# Fitting a nanobody to a tetratricopeptide repeat protein

A lone tryptophan sits in one of the helices of our target, a tetratricopeptide repeat protein or one domain of it. Around its broad ring lie aliphatic side chains, glutamines and arginines, a surface that offers a binder both nonpolar packing and hydrogen bonds.

Target sequence: MYQESLKISKELGDRSGIVRTLWQMGQIFQEKGNYKEALRCYHNASAIFYELDLPYKDLAGRLIAALKEEIGDALFDKYYEEVTADE

Starting nanobody (VHH): QVQLQESGGGLVQAGGSLRLSCAASGRTYWIVTYGWFRQAPGTEREFVAAIDWSEETTYYADSVKGRFTISIDKAKNTVYLQMNSLKPEDTAVYYCAATNDLGAIDNYNYWGQGTQVTVSS

The predicted pose of the binder on its target:
Amino acid sequence: MYQESLKISKELGDRSGIVRTLWQMGQIFQEKGNYKEALRCYHNASAIFYELDLPYKDLAGRLIAALKEEIGDALFDKYYEEVTADE
Amino acid sequence: QVQLQESGGGLVQAGGSLRLSCAASGRTYWIVTYGWFRQAPGTEREFVAAIDWSEETTYYADSVKGRFTISIDKAKNTVYLQMNSLKPEDTAVYYCAATNDLGAIDNYNYWGQGTQVTVSS
């Protein structure tokens, strides 16, 4: 069985656990239709990629753009305002 | 969800080449890493190669390094496995796989149905 960690896990270091959890929780929330909490998870993961200046912000950007397309601009903008207001 | 469909398998002589394709559909934006695995009769499924979507970093099993090349066409959500210098030992069903897990290269959530590759001596 191949057991090596992905390059992204090594680059995240101590933050690997929290980013991985946010990523998986966001997808669970999205599957369940809780789009606000899905966005919160993805946004918080994206913030870590930006903080560490990692190229995986493109991965988060793709995910967030897809969520916007799924729920529409109006609802997305509302949730984005609510999520960022909590920061 | 994510669906994966392999194509390109077949019968080839030792020393020959084949190119496998894996088309992803559905919520492909969840995918972090694509992988290829293979399983010969009477053996456990084994890792062959992987590529991450973001930086296209590649990983290979030692048994295929230098002979196989994994690549991705991001626009088509399609992953390829170019298999050169094929040996009878490469005979197996090849599976495309994908994970939405940032931290694991061996924790794949999505699997294709497989495509047979047979290398005759």

Structures and binding outcomes here are all predictions, with no affinity measurements behind them. Residues are numbered sequentially along each chain, without an antibody numbering scheme.

In the starting model, the binder's CDR1 lies against target Q27, Q30, R62, L63 and A66. CDR2 meets target K7, P55, L59 and R62, while CDR3 reaches the tryptophan, W23, along with R20 and the target's N-terminal segment. Each design makes substitutions in the running best, initially this nanobody, and is compared with it.

## Design 1: R27Y/I31Q

With R27Y/I31Q, the modelled interface deteriorates. In CDR1, binder R27 forms a salt bridge with target E70, whereas tyrosine finds no lasting partner. Position 31 hydrogen-bonds to target R62 through its backbone, and glutamine preserves that bond. The lost charge pair is a plausible cause, although burdening position 31 with a polar side chain may also matter.

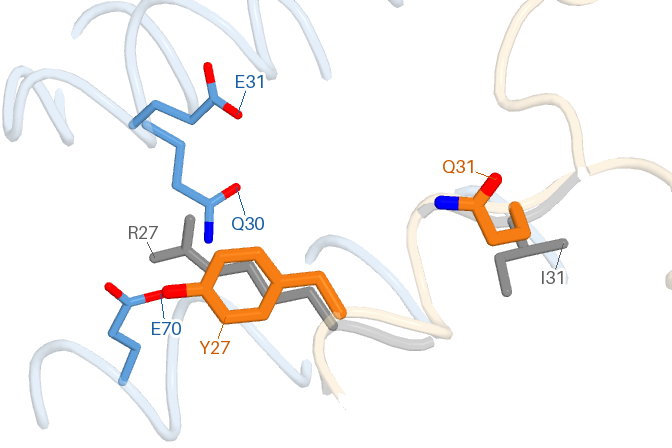
I31Q and R27Y with target Q30, E31 and E70; close-ups show old side chains in gray, new ones in orange and target residues in blue. Only one of the repeated predictions is pictured each time, with dashes for its possible hydrogen bonds; the description keeps to bonds found in a majority of the models.

## Design 2: Y29V/L102Y

The Y29V/L102Y variant is predicted to bind far worse. Binder Y29 covers target R62, L63 and A66, and the smaller valine loses L63. In CDR3, L102 packs against target I8 and W23; tyrosine gives up I8 and lies among V19, R20, W23, F49 and Y56. Touching more residues does not guarantee a better fit. The ring may be too bulky here, but its effect cannot be separated from the thinner packing at 29.

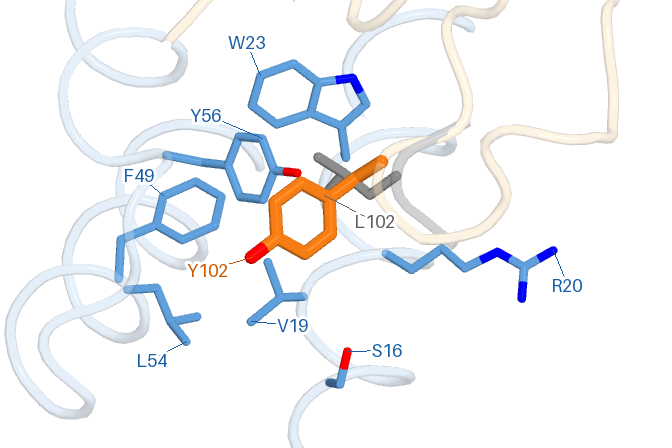
L102Y among target S16, V19, R20, W23, F49, L54 and Y56.

## Design 3: N107E

N107E leaves the modelled interface about as good as before. The CDR3 asparagine only grazes target R20, and glutamate settles on no partner. An opposite charge nearby is evidently not enough to secure a salt bridge. The running best stays the same.

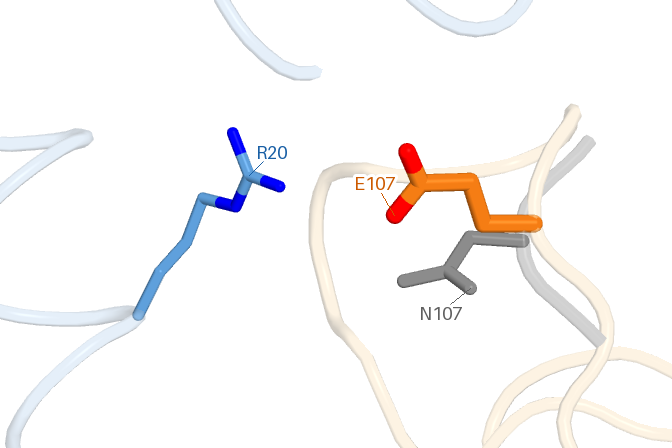
N107E beside target R20.

## Design 4: Y29W/Y59R/L102I

Predicted binding holds level with Y29W/Y59R/L102I. Tryptophan at binder position 29 keeps the tyrosine's contacts with target R62, L63 and A66. In CDR2, Y59 merely brushes target E4 and K7, while arginine forms a salt bridge with E4. Isoleucine at 102 leaves target I8 but lies against R20, W23, F49 and Y56. A large aromatic at 29 and an aliphatic at 102 seem tolerated, and the new salt bridge brings no net gain in this combination.

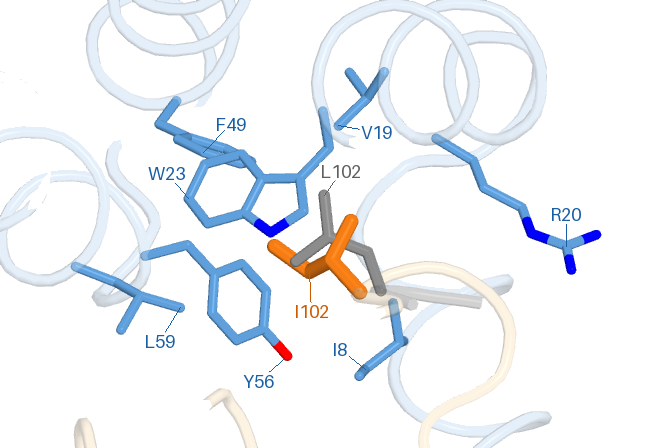
L102I among target I8, V19, R20, W23, F49, Y56 and L59.

## Design 5: Y59S/D106N

Y59S/D106N makes little difference to predicted binding. Serine at binder position 59 exchanges faint contacts with target E4 and K7 for an equally faint one with M1. In CDR3, D106 rests against target Y2, and asparagine lets go of it. Neither original side chain appears to contribute much in this pose.

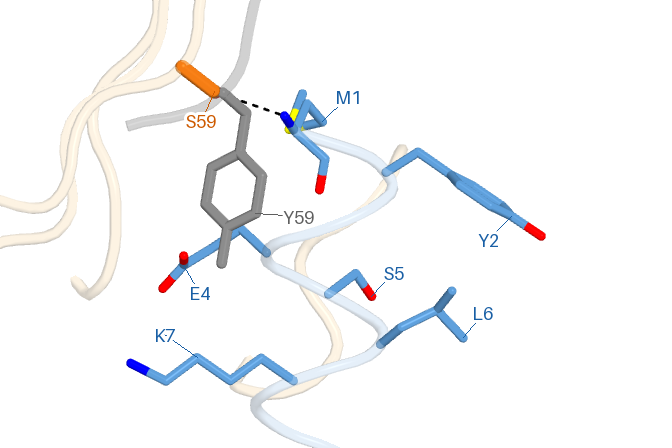
Y59S near target M1, Y2, E4, S5, L6 and K7.

## Design 6: Y59S

On its own, Y59S is also predicted to bind about as well as the running best. The serine has no persistent target contact, and binder D106 slips off target Y2. This isolated substitution supports the inference that a tyrosine so loosely engaged is dispensable in the starting nanobody.

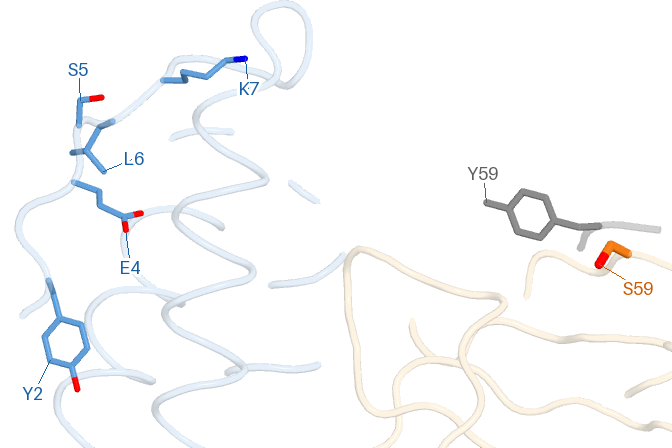
Y59S with target Y2, E4, S5, L6 and K7.

## Design 7: W53Q/Y59A

The modelled interface deteriorates under W53Q/Y59A. Binder W53 in CDR2 lays its ring against target L59 and R62, while glutamine scarcely reaches R62. Alanine at binder position 59 makes no stable contact. The backbone hydrogen bonds from binder Y29 and I31 to target R62 also disappear. Since serine at 59 is tolerated, losing the tryptophan is the likelier cause: its flat face may hold the arginine where CDR1 can reach it.

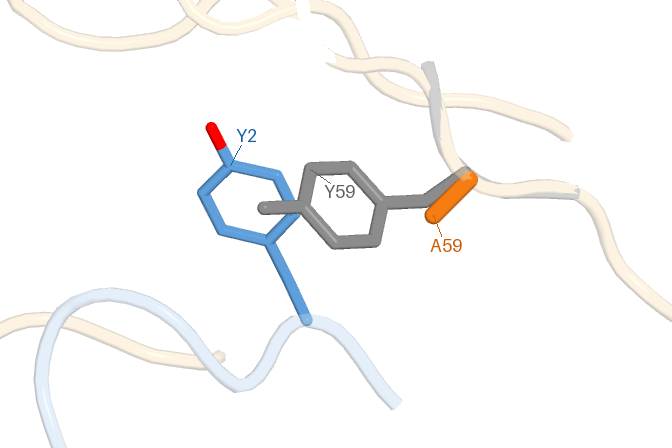
Y59A and target Y2, with the old binder superimposed on the new pose.

## Design 8: Y29F/W30R

Y29F/W30R is predicted to bind worse. Phenylalanine retains the packing on target R62, L63 and A66, but position 29 loses its backbone bond to R62. Binder W30 packs against target Q27, Q30 and L63 and hydrogen-bonds to Q30 and Y42; arginine trades all this for a salt bridge with target E31. The bridge from binder R27 to target E70 breaks too. A long, charged side chain may pull CDR1 out of place, though neither substitution is tested alone.

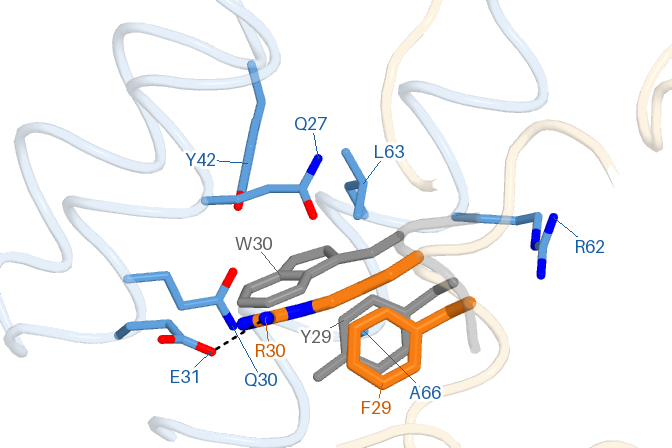
W30R and Y29F with target Q27, Q30, E31, Y42, R62, L63 and A66.

## Design 9: I105V/D106E

After I105V/D106E, the modelled interface is neither better nor worse. Binder I105 packs against target Y2 and L6, and valine lies against M1, E4 and S5 instead. Glutamate at 106 loses target Y2 and only skims M1. The target's N-terminal loop seems able to accommodate these conservative substitutions in more than one way.

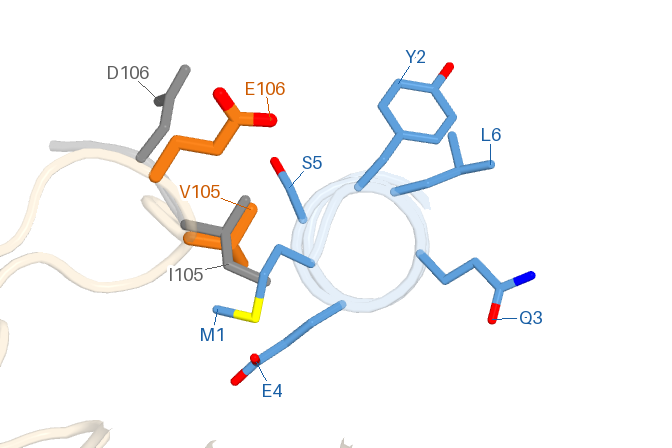
I105V and D106E along target M1, Y2, Q3, E4, S5 and L6.

## Design 10: N100S/G103V

N100S/G103V produces no clear change in predicted binding. In CDR3, serine keeps the hydrogen bond that binder N100 makes to target Q27, trading packing there for backbone hydrogen bonds with W23 and Q27. Valine at 103 packs on target R20 but loses the glycine's backbone bond to target S9. The gains and losses may simply cancel.

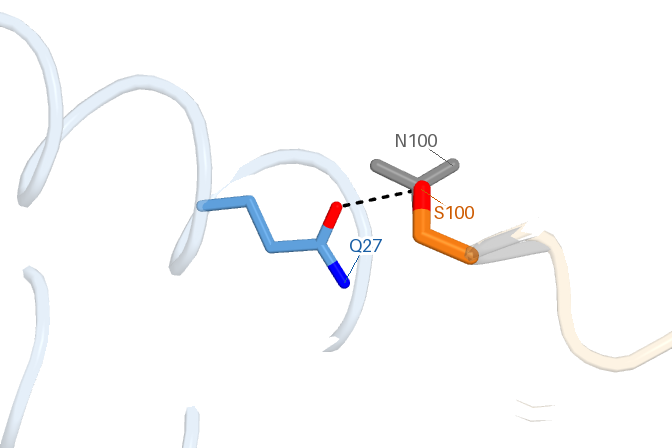
N100S beside target Q27.

## Design 11: D106S

With D106S, predicted binding is essentially unchanged. The binder's aspartate packs on target Y2, which the shorter serine hardly reaches. Together with the asparagine and glutamate variants, this suggests that position 106 needs neither its charge nor that contact.

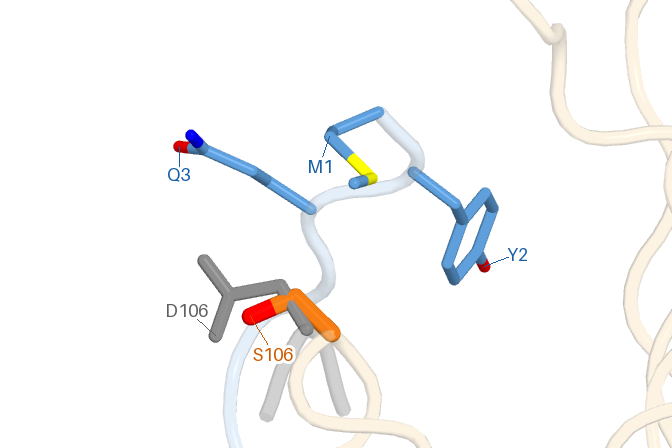
D106S near target M1, Y2 and Q3.

## Design 12: D52E

D52E improves the modelled interface and becomes the running best. The CDR2 aspartate has no regular partner, whereas glutamate packs against target L6 and K7 and hydrogen-bonds to the K7 backbone. The charge is the same, so the benefit probably comes from reach: an extra methylene carries the carboxylate to the target's main chain. It outweighs the loss of a hydrogen bond between binder Q1 and target E31.

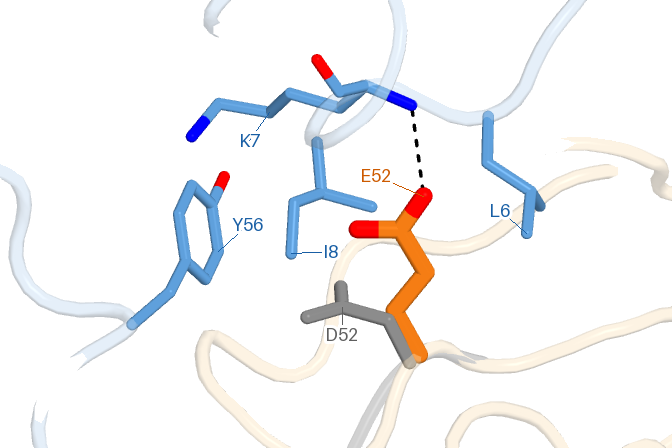
D52E with target L6, K7, I8 and Y56.

## Design 13: Y29K/S54T/N100D

The modelled interface deteriorates sharply with Y29K/S54T/N100D. In the running best, binder Y29 covers target R62, L63 and A66 and also hydrogen-bonds to E70. Lysine keeps only the R62 contacts, placing one positive charge near another. Binder S54 packs on target Y56 and L59 and hydrogen-bonds to D58; threonine lies against P55 and Y56 without that bond. Aspartate at 100 loses the hydrogen bond to target Q27, gaining a backbone bond with W23. Any of these may contribute, though both designs lacking a ring at 29 fare poorly.

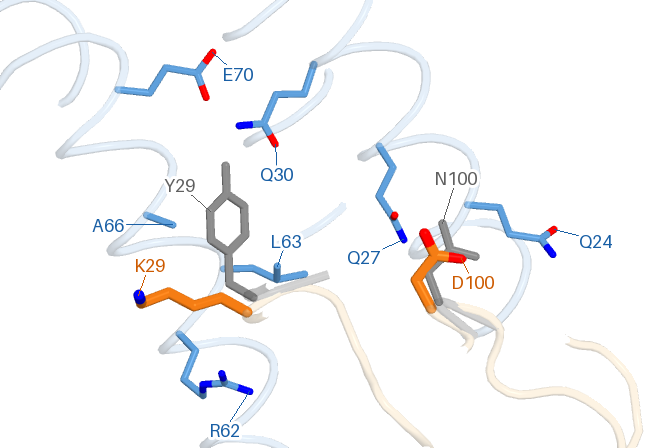
Y29K and N100D with target Q24, Q27, Q30, R62, L63, A66 and E70.

## Design 14: W30S/T57D

W30S/T57D is predicted to bind about as well as the running best. Serine gives up binder W30's packing on target Q27, Q30, E31 and L63 and its hydrogen bonds to Q30 and Y42. In CDR2, aspartate at 57 rests on target K7 just as threonine does. Meanwhile binder T28 and N100 gain backbone bonds with target R62 and W23, respectively. These may compensate, and the tryptophan looks less necessary than its contacts suggest.

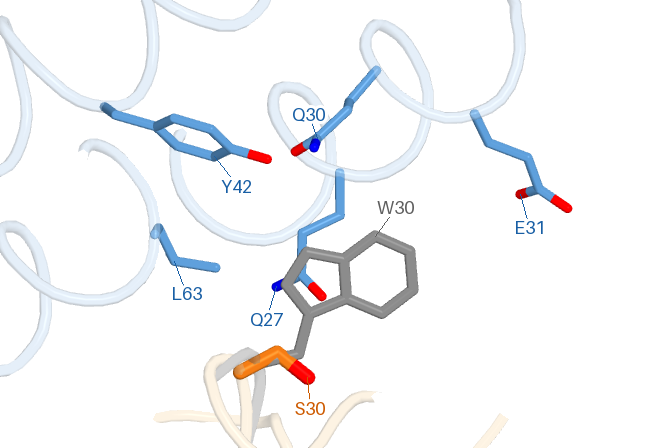
W30S with target Q27, Q30, E31, Y42 and L63.

## Design 15: A104Y/N107E

The A104Y/N107E pair is predicted to bind better, and both substitutions join E52 in the running best. Binder A104 makes only glancing contact with target L6 and R20, while tyrosine spreads against Q3 and S5. Position 107, previously unengaged, now hydrogen-bonds to target Q3. N107E alone is neutral in design 3, which points toward the tyrosine's added surface. The background differs, however, and the two may cooperate.

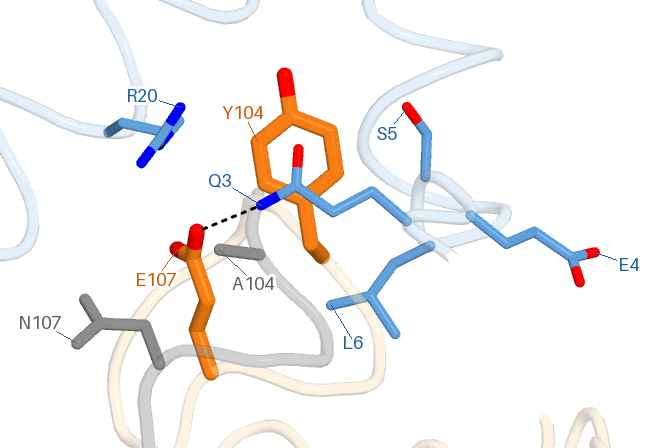
A104Y and N107E with target Q3, E4, S5, L6 and R20.

## Design 16: W30G/T99S/D101T

With W30G/T99S/D101T, the modelled interface improves, and all three substitutions are carried forward. Glycine sheds the tryptophan's side-chain contacts and makes a backbone hydrogen bond with target W23. In CDR3, position 99 has no lasting contact before or after, while T101 exchanges the aspartate's salt bridge with target R20 for packing on Q24. Binder Y29 regains target L63, and framework K74 pairs with target D58. Removing bulk may let the loops seat more closely, but no single substitution can be credited.

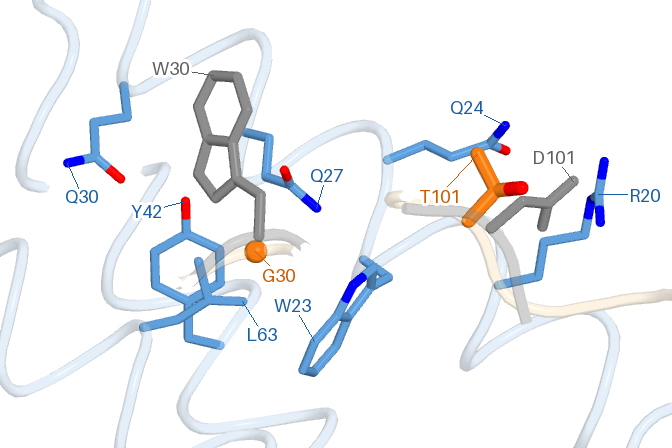
W30G and D101T with target R20, W23, Q24, Q27, Q30, Y42 and L63.

## Design 17: Y59Q/Y104M

Y59Q/Y104M is predicted to bind much worse. Binder Y59 by now packs on target E4 and L6 and hydrogen-bonds to the K7 backbone; glutamine turns to M1 instead. Binder Y104 covers target Q3, E4 and S5, whereas methionine only grazes S5 and R20. Binder Y29, G30 and E52 also lose contacts. Position 59, tolerant earlier, may matter more in this pose, or the loss of the ring at 104 may dominate.

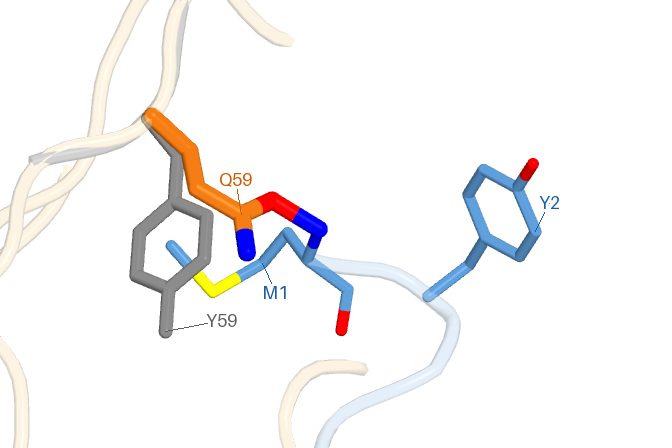
Y59Q with target M1 and Y2, the old binder being overlaid on the new pose.

## The resulting nanobody

The overall best is design 16, carrying W30G/D52E/T99S/D101T/A104Y/N107E. It is predicted to bind far better than the starting nanobody, and its interface is modelled with confidence.

Final sequence: QVQLQESGGGLVQAGGSLRLSCAASGRTYGIVTYGWFRQAPGTEREFVAAIEWSEETTYYADSVKGRFTISIDKAKNTVYLQMNSLKPEDTAVYYCAASNTLGYIDEYNYWGQGTQVTVSS

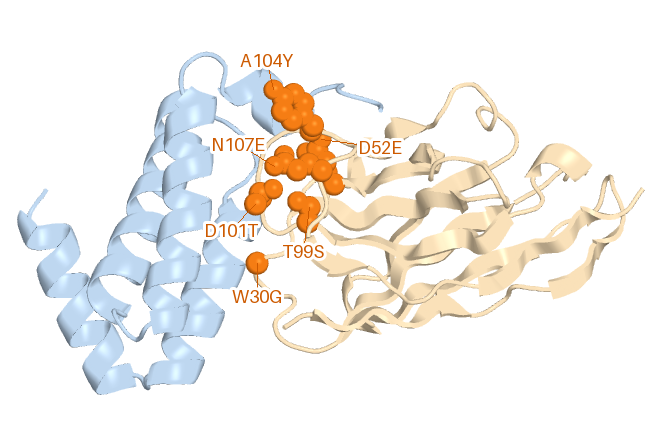
The whole final complex, with the target in pale blue, the binder in pale orange and side chains that differ from the start as orange spheres.

## What this target wants from a binder

Around target R62, the predictions favor large aromatics at binder positions 29 and 53, with CDR1 backbone hydrogen bonds to the arginine. Binder R27 pairs with target E70, and S54 hydrogen-bonds to target D58. Near target W23, they favor an aliphatic residue at binder 102 and a neutral hydrogen-bonding residue at 100, and the best model has glycine at 30.

Along the target's N-terminal segment, the clearest preference is for glutamate over aspartate at binder 52, the only gain traced to a single substitution. Tyrosines at binder 59 and 104 cover this segment in the final model, where E107 pairs with target R20. Binder positions 105 and 106 tolerate modest changes.

The predictions argue against removing the rings at binder 29 and 53, losing the arginine at 27, placing arginine at 30 or tyrosine at 102, and replacing the tyrosines at 59 and 104 together. Each warning comes from combined substitutions and is therefore provisional. Overall, the models favor side chains sized to reach the target while leaving room for backbone hydrogen bonds.